Side-chain swaps in a nanobody against a BIG2 domain-containing protein

An arginine sitting right after a proline in a surface loop is the most distinctive residue of this site, offering a positive charge at the end of a long, greasy stem. The target is a BIG2 domain-containing protein from an unclassified Gemmatimonadota bacterium, possibly just one domain of it. All structures and outcomes here were computed, so they are predictions of binding rather than measurements.

Target: MTSRISVWLGALIPALVAVGCNPNTTVGLGRATTMLIDPAAVKLSAGDSSKMTVQILDEAGRPLLATAQATSTVPKVASVGPDPSASPDPRITGFRVRALSAGTSYIRITGLGLSDSVKVLVP

Starting nanobody: EVQLAESGGGLVEPGGSLRLSCAASGRTSNISAMGWGRQAPGKQRELVATITRGGGTGYVDSVKGRFTISRDNAKNTVYLQMNSLKPEDTAVYYCNAFSLISPYYYEESWGQGTQVTVSS

Modelled complex:
């Protein structure tokens, strides 16, 4: 029969919880569940362009450090390319959508196993 | 486990320039992006400029064309060249780093801050 005084002794001394001294934020092992895309739809005259931003969130709504990919379903109507200058936040993927000719295209966006699309109308 | 040390803040007249430096130490091999945020009195902290491991840069609109972020060849030190400073740029400037462990797990680290005051 051994007295387990060591259990509470460990608890007393480790005010090792210096938690208030660490400014770092750790984002947990959440699964990607949502794409937050701005704008949700695009209407542009031919010759114009617009920024688009994409953020991938976990089930708690926390932003993941990830890059999305984008393609246009009808590139003759609207093109899309990377625009890293769209945001200073590396958790946000920037794109530039350019309207080329009248019609409708969809920008297909993928990342971390998620997919979504944004309608682009060029009148 | 990343430590960030800022320097270069100070008092400057409108239209002047400052250069901020930030040195990273500790587990720097996982750093995928470094940059700067700022917090003006009574406002939320905002990211201002970031440079990625691949050299891509991003800026908040209010500083584009005036501020330039750069990195030395060692990639453990970043600089913010701030030109054409305005009173609205007055804030505490914080060095910031993102350390990528996986797509689902990262650390965001902040320095202690350096004061920039733009005033006549």
């Amino acid at each position: 029969m051994t007295s387990r005084i060591s259990v509470w002794l460990g608890a007393l001394i480790p005010a090792l919880v210096a938690v208030g001294c660490n400014p770092n934020t750790t984002v947990g092992l959440g699964r990607a569940t949502t794409m937050l895309i701005d704008p949700a739809a695009v209407k542009l005259s031919a010759g114009d362009s617009s920024k688009m931003t994409v953020q991938i969130l976990d089930e708690a709504g926390r932003p993941l450090l990830a890059t999305a990919q984008a393609t246009s379903t009808v590139p003759k109507v609207a093109s899309v390319g990377p625009d890293p200058s769209a945001s200073p936040d590396p958790r946000i993927t920037g794109f530039r959508v350019r309207a080329l000719s009248a019609g409708t295209s969809y920008i297909r966006i993928t990342g971390l196993g998620l997919s979504d699309s944004v309608k682009v109308l060029v009148p | 486990e990343v430590q960030l040390a800022e320097s270069g803040g100070g008092l400057v007249e409108p239209g002047g320039s400052l250069r901020l430096s930030c040195a990273a130490s500790g587990r720097t091999s996982n750093i995928s992006a470094m940059g700067w945020g700022r917090q003006a009195p009574g406002k939320q902290r905002e990211l201002v400029a970031t440079i990625t491991r691949g050299g891509g840069t991003g800026y908040v609109d209010s500083v584009k064309g005036r501020f330039t972020i750069s990195r030395d060849n060692a990639k453990n030190t970043v600089y913010l060249q701030m030109n054409s400073l305005k009173p609205e740029d007055t804030a505490v400037y914080y060095c910031n780093a993102f350390s990528l462990i996986s797509p689902y797990y990262y650390e965001e680290s902040w320095g202690q801050g350096t004061q920039v005051t733009v005033s006549s």

Numbering runs sequentially along each chain, with no antibody scheme. Initially, the binder's CDR3 lay against the target loops around Gly28, Leu65 and Arg91, while CDR1, CDR2 and nearby framework met the target's Ser85 to Pro90 stretch. All swaps were in the binder, and each variant was built on the best design so far, called the parent.

Let's talk about Y59F+Y106F. Tyr59 in CDR2 only grazed the target's Ser85, Ser87 and Pro88. Tyr106 in CDR3 rested on the target's Leu64, Leu65 and Arg91, hydrogen bonding to Arg91 and the Pro63 backbone. The pair was predicted to help binding and became the parent. Phe106 gave up those bonds but kept the packing and added a backbone hydrogen bond to target Gly28, while Phe59 remained peripheral. The binder's Tyr104 and Ser109 also gained hydrogen bonds. Apparently the hydroxyls were dispensable.

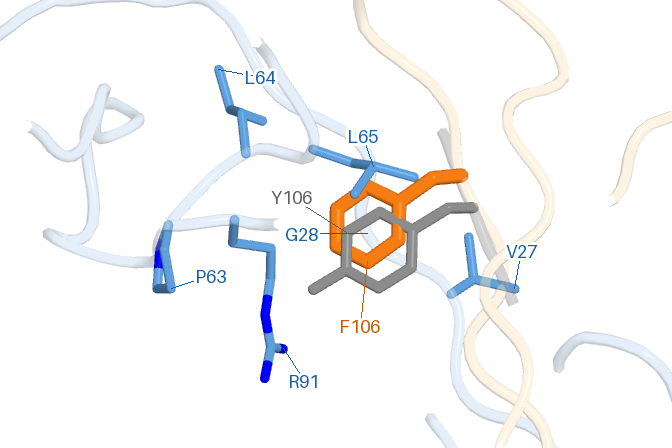
Y106F with the old side chain in gray, the new one in orange, and target residues including Gly28, Leu65 and Arg91 in blue. These views use one predicted model apiece and draw its polar contacts as dashes; some don't hold up in repeat predictions, and the text doesn't count them.

In T57D+Y104F, Thr57 had skimmed the target's Pro84 and Ser85, and Tyr104 had shared a backbone hydrogen bond with target Gly30. This variant was a drop, predicted to bind far worse. Asp57 stayed marginal, Phe104 lost the backbone bond, and the binder's Tyr105 came off target Leu29. CDR3 seems to have loosened, though either swap could have been responsible.

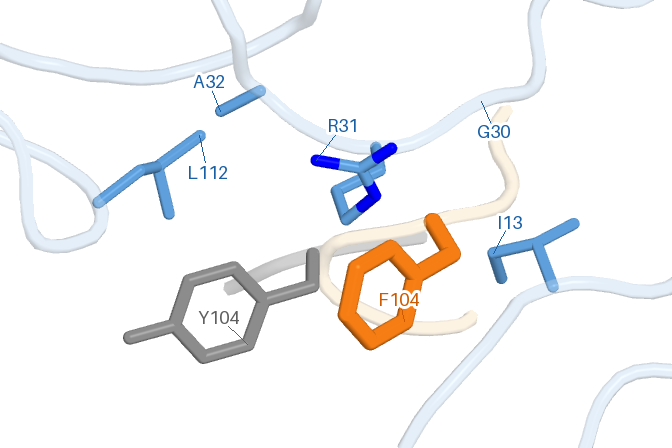
Y104F with the target's Gly30, Arg31, Ala32 and Leu112.

G56I+L100T changed Gly56, which brushed target Pro84, and Leu100, which leaned on target Leu65. As a variant of the parent, it was a weaker binder in the model. Ile56 settled on Pro84, but Thr100 hardly reached Leu65, and the binder's Thr50 lost its packing on target Pro90. The new hydrophobic contact probably did not repay those losses.

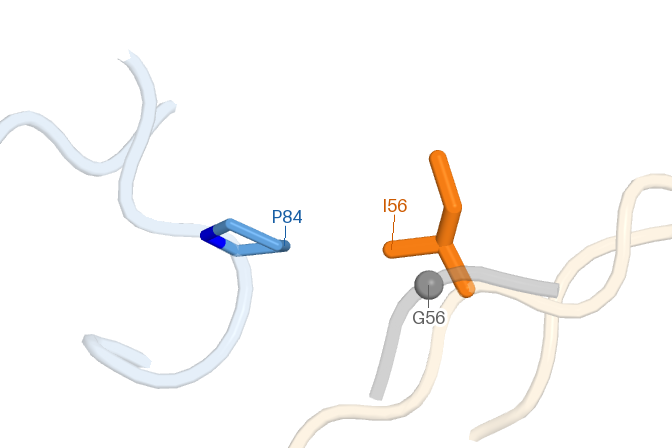
G56I beside the target's Pro84.

G58M+F106E replaced Gly58, lightly touching the target's Pro84, Ser85, Ser87 and Pro88, and Phe106, nestled among its Gly28, Leu64, Leu65 and Arg91. Had it been adopted, the target would be expected to be held more weakly. The binder shifted, putting Met58 on Pro88 and Pro90, and Glu106 against Leu65 and Arg91 without a salt bridge. Polar contacts appeared elsewhere, but the binder's Phe98 and Leu100 left Leu65, and its Ala33 left Pro90. That looks like a poor trade of nonpolar packing for polar contacts.

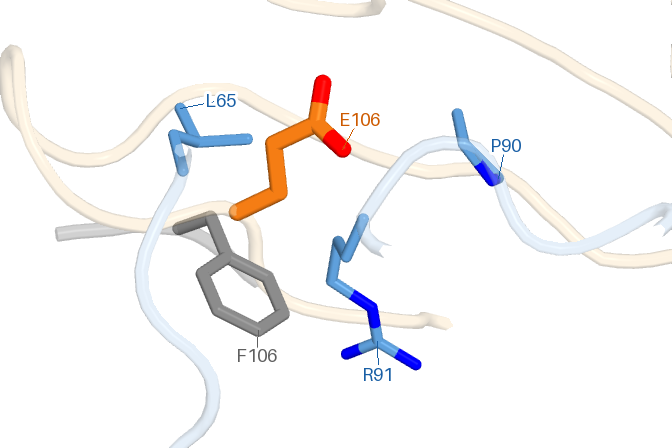
F106E with the target's Leu65, Pro90 and Arg91.

G58N+F106L altered the same lightly touching glycine and well-packed phenylalanine. Versus the parent, it was predicted to be much the weaker binder. The model could not place it reliably, so no contacts explain the result, and either swap could have caused it.

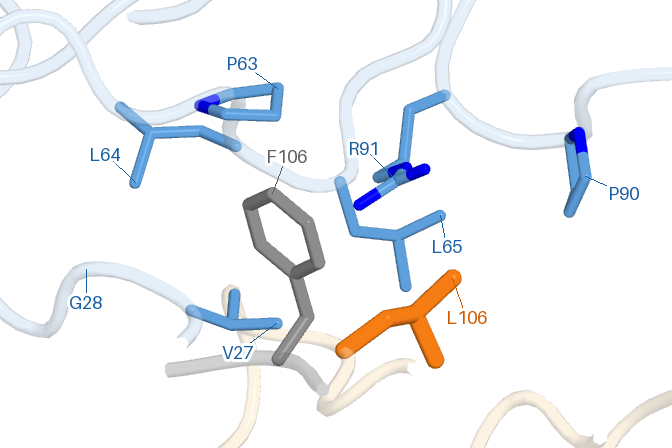
F106L with target residues including Leu64, Leu65 and Arg91.

Now take Y104L+F106L, where Tyr104 had the backbone bond to target Gly30 and Phe106 lay on the target's Leu64, Leu65 and Arg91. It was predicted to help binding and became the parent. In a shifted pose, Leu104 packed on Leu64 and formed a backbone hydrogen bond with Leu65, while Leu106 covered Leu65, Pro90 and Arg91. The binder's Tyr105 hydrogen bonded to target Asp58, its Asp61 formed a salt bridge with target Lys51, and its Phe59 bonded to target Ser85 through the backbone, although Phe98 lost some packing. Smaller hydrophobic side chains may have let CDR3 reseat. Since F106L was acceptable here, G58N became the likelier problem in the previous variant.

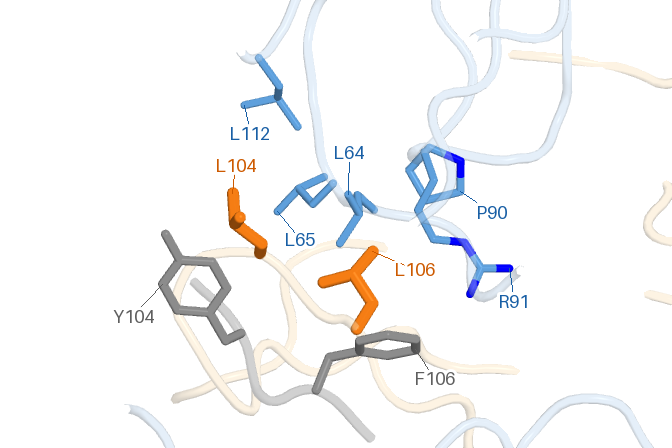
Y104L and F106L with the target's Leu64, Leu65, Pro90, Arg91 and Leu112.

S102Y+L104E+Y105L was all in CDR3. Ser102 had no lasting contact, Leu104 held the target's Leu64 and Leu65, and Tyr105 lay on its Arg62 and Leu64 while hydrogen bonding to its Gly30 and Asp58. This was a drop, with far worse predicted binding. No dependable complex emerged. Putting a charge by the target's leucines and removing the tyrosine's polar tip were both plausible causes.

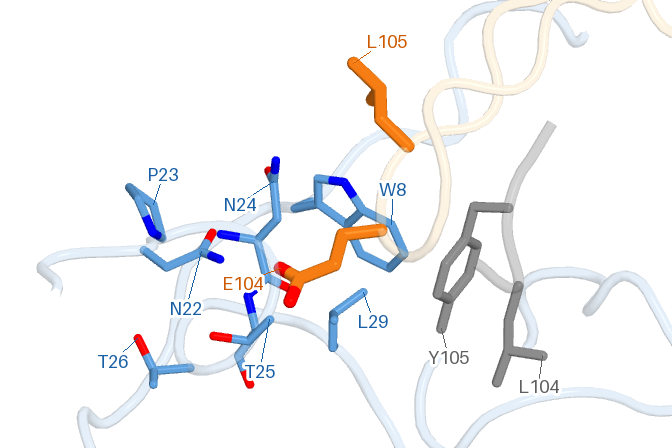
L104E and Y105L with target residues including Asn24, Thr25, Thr26 and Leu29.

G56S+T57S+S102T involved Gly56 and Ser102, neither in steady contact, and Thr57, at the edge of the target's Pro84 and Ser85. As a variant of the parent, it was a stronger predicted binder, and it was carried forward. The new residues only brushed the target, the serines near Pro84 and Thr102 near Val27. However, the binder's Ile101 now packed on Val27, its Phe98 regained Arg91, and its Lys64 settled on Ser85, clear of the like-charged target Lys51. The benefit was probably indirect, through loop positioning, and cannot be assigned to one swap.

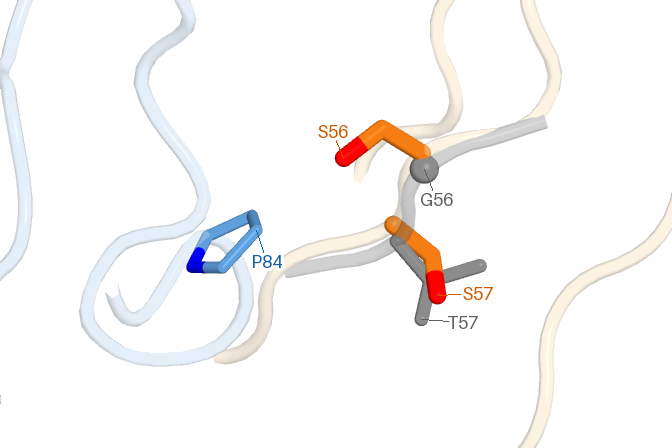
G56S and T57S near the target's Pro84.

I101H+Y105F changed Ile101, resting on target Val27, and Tyr105, by now wedged among the target's Val27, Gly28, Gly30, Asp58, Arg62 and Leu64. Tyr105 also hydrogen bonded to Asp58 and the backbone of those glycines. With these swaps adopted, the target would be held far more weakly, by prediction. The model found no convincing placement. Phenylalanine lacks the hydrogen-bonding hydroxyl, and histidine is a more polar partner for valine, so both may have cost something.

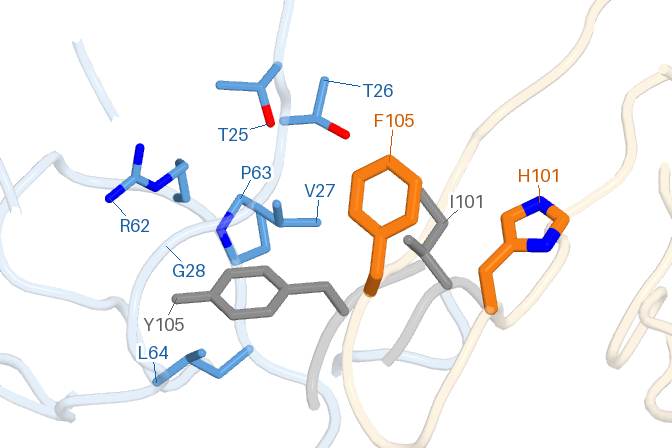
I101H and Y105F with target residues including Val27, Gly28, Arg62 and Leu64.

F98D+Y105W+L106D replaced that same tyrosine, along with Phe98 and Leu106, which both covered the target's Pro90 and Arg91. Versus the parent, it was computed to be by far the weaker binder. Its pose was unresolved. Aspartates near an arginine sound attractive, but they would strip the nonpolar cover from the proline and the arginine's stem, and tryptophan may not fit the tyrosine's slot.

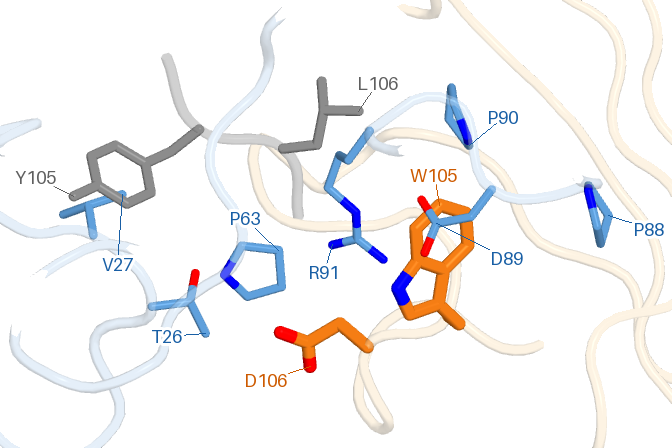
Y105W and L106D with target residues including Val27, Pro63, Pro90 and Arg91.

Consider Y105F+L106K, with Tyr105 bonded to target Asp58 and Leu106 on the target's Leu65, Pro90 and Arg91. It was predicted to hurt binding badly. There was no trustworthy pose to inspect, but lysine would bring a positive charge up to Arg91, and the tyrosine's hydroxyl was again missing.

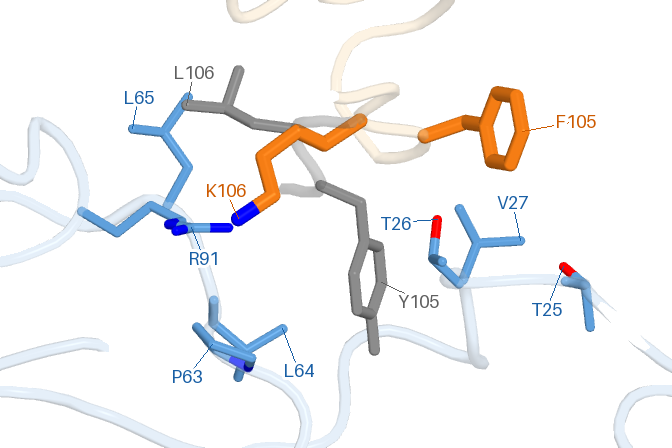
Y105F and L106K with target residues including Val27, Leu64, Leu65 and Arg91.

In G58N+F59Y+E108S, Gly58 had skimmed the target's Pro84 to Pro88 stretch, Phe59 had the backbone bond to target Ser85, and Glu108 had a salt bridge with target Arg91. The variant was a drop, expected to bind far worse. It could not be docked with confidence. Tyr59 had been compatible with the starting complex, so crowding at the glycine and loss of the salt bridge seem likelier causes.

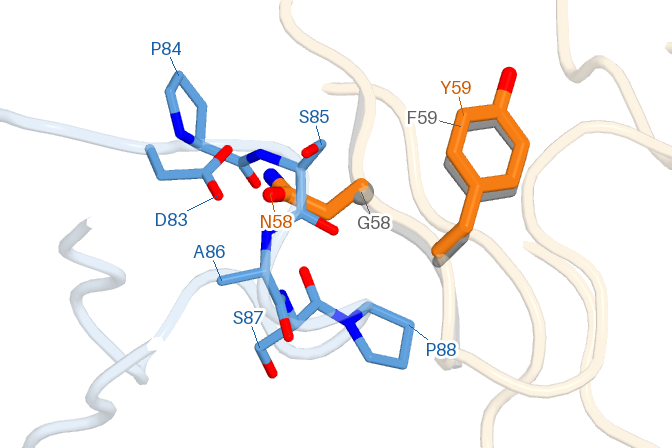
G58N and F59Y along the target's Asp83 to Pro88.

S57Y+F59V+L104E changed Ser57, grazing the target's Pro84 and Ser85, and Phe59, bonded to Ser85. It also changed Leu104, which now lay on the target's Gly30 and Leu112 and kept its backbone bond to Leu65. As a variant of the parent, it was a much weaker binder in the model. It took a different pose altogether, with Tyr57 bonded to the target's Thr25 and Val27, Val59 near Leu29, and Glu104 by Thr67, Gln69 and Pro82. These contacts probably reflected displacement from the earlier fit.

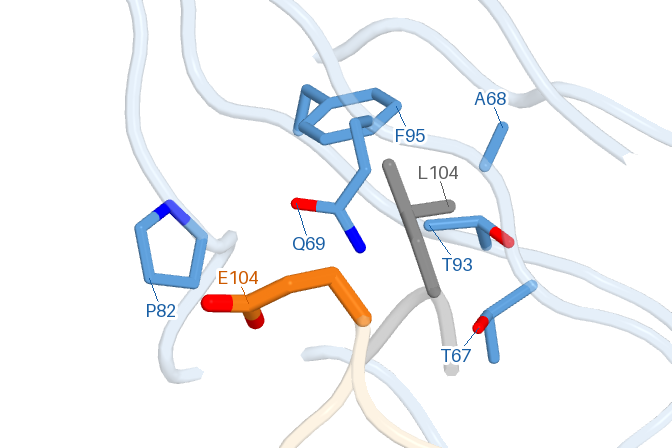
L104E with target residues including Thr67, Gln69 and Pro82.

T50K+F59Y+Y105K touched Thr50 in CDR2, which packed on target Pro88 and hydrogen bonded to its backbone, plus Phe59 at target Ser85 and Tyr105 between the target's Asp58 and Arg62. Had it been adopted, the predicted hold on the target would have been far weaker. No reliable pose was found. Lysine may be too long for the threonine's place, and at 105 it would face Arg62 with no ring to pack.

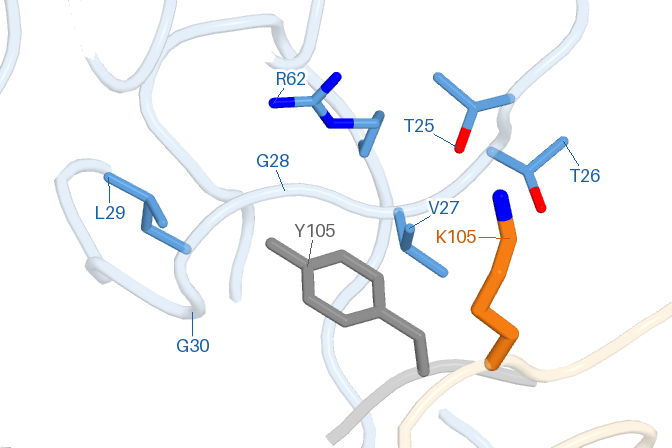
Y105K with target residues including Val27, Gly28, Gly30 and Arg62.

A33L+F59V enlarged Ala33 in CDR1, which sat on target Pro90, and shrank Phe59, the backbone partner of target Ser85. Versus the parent, it was predicted to be much the weaker binder. The complex was too uncertain to read. Leucine might crowd the proline, or valine might support CDR2 less well than an aromatic ring.

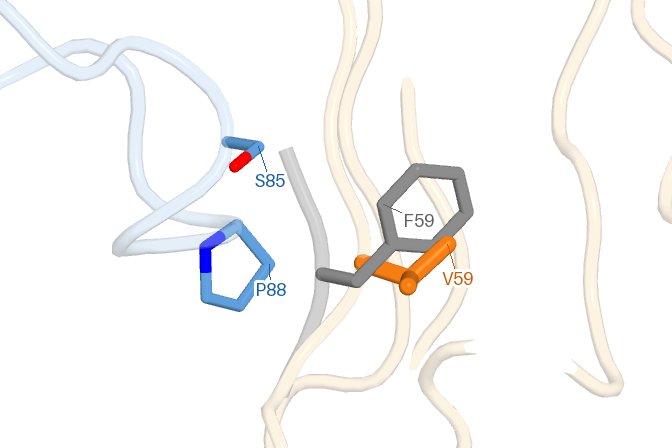
F59V with the target's Ser85 and Pro88.

Let's look at L100F+E108T, where Leu100 by now only brushed target Leu65 and Glu108 paired with target Arg91. It was predicted to hurt binding greatly. The pose shifted, with Phe100 landing on the target's Pro88, Asp89 and Pro90, and Thr108 making no lasting contact. The binder's Phe59 lost its bond to Ser85 and its Ile101 left Val27. The added packing apparently could not replace those contacts and the salt bridge.

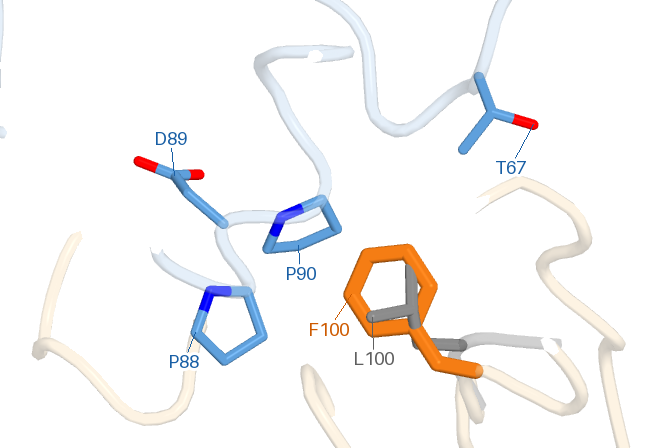
L100F with the target's Thr67, Pro88, Asp89 and Pro90.

In G58F+L104H, Gly58 had lain close to the target's Pro84 to Pro88 stretch, and Leu104 on its Gly30 and Leu112. This variant was a drop, with far worse computed binding. No credible pose emerged. A ring probably had little room at the glycine's position, and histidine may have suited the nonpolar patch poorly.

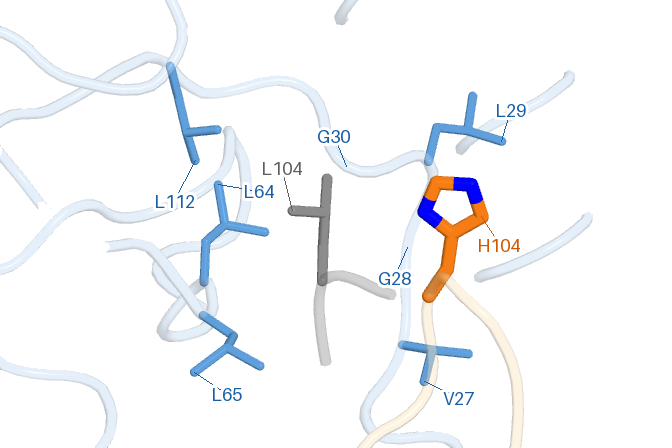
L104H with target residues including Gly30, Leu64, Leu65 and Leu112.

The best design overall was the G56S+T57S+S102T variant, which also carried Y59F, Y104L and Y106L relative to the start. It was predicted to bind far better than the starting nanobody, with a confidently modelled interface.

Final nanobody: EVQLAESGGGLVEPGGSLRLSCAASGRTSNISAMGWGRQAPGKQRELVATITRGGSSGFVDSVKGRFTISRDNAKNTVYLQMNSLKPEDTAVYYCNAFSLITPLYLEESWGQGTQVTVSS

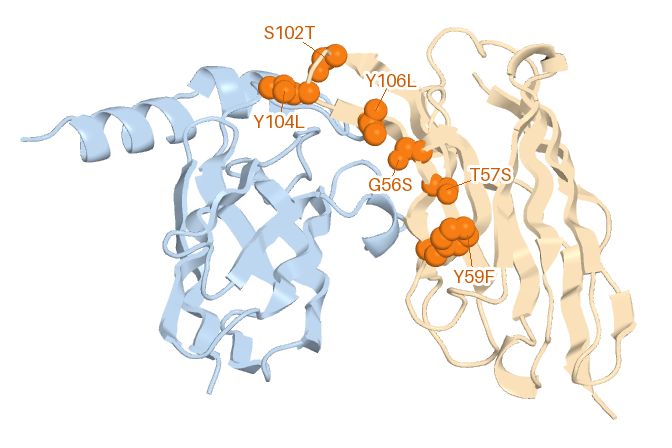
The whole final complex, with the target in pale blue, the binder in pale orange, and side chains that differ from the start as orange spheres.

For this target, the predictions favor a hydrophobic CDR3 with well-placed polar anchors. That means the binder's Phe98 and Leu106 over the target's Pro90 and Arg91, Glu108 pairing with Arg91, Leu104 by the target's Leu65 and Leu112, and Ile101 on its Val27. The binder's Tyr105 supplies both a ring for packing and a hydroxyl for target Asp58, and every variant replacing it was predicted to bind far worse.

Along the target's Pro84 to Pro90 stretch, the predictions favor small binder residues, namely Ala33, Thr50, Ser56, Ser57 and Gly58. Beside them, the binder's Phe59 bonds to Ser85 through the backbone, its Leu47 packs on Pro88, and its Asp61 pairs with target Lys51. The things to avoid are any side chain at binder position 58, charges at 98, 104 or 106, and loss of the glutamate at 108. Because swaps always came in groups, each of these preferences remains an inference.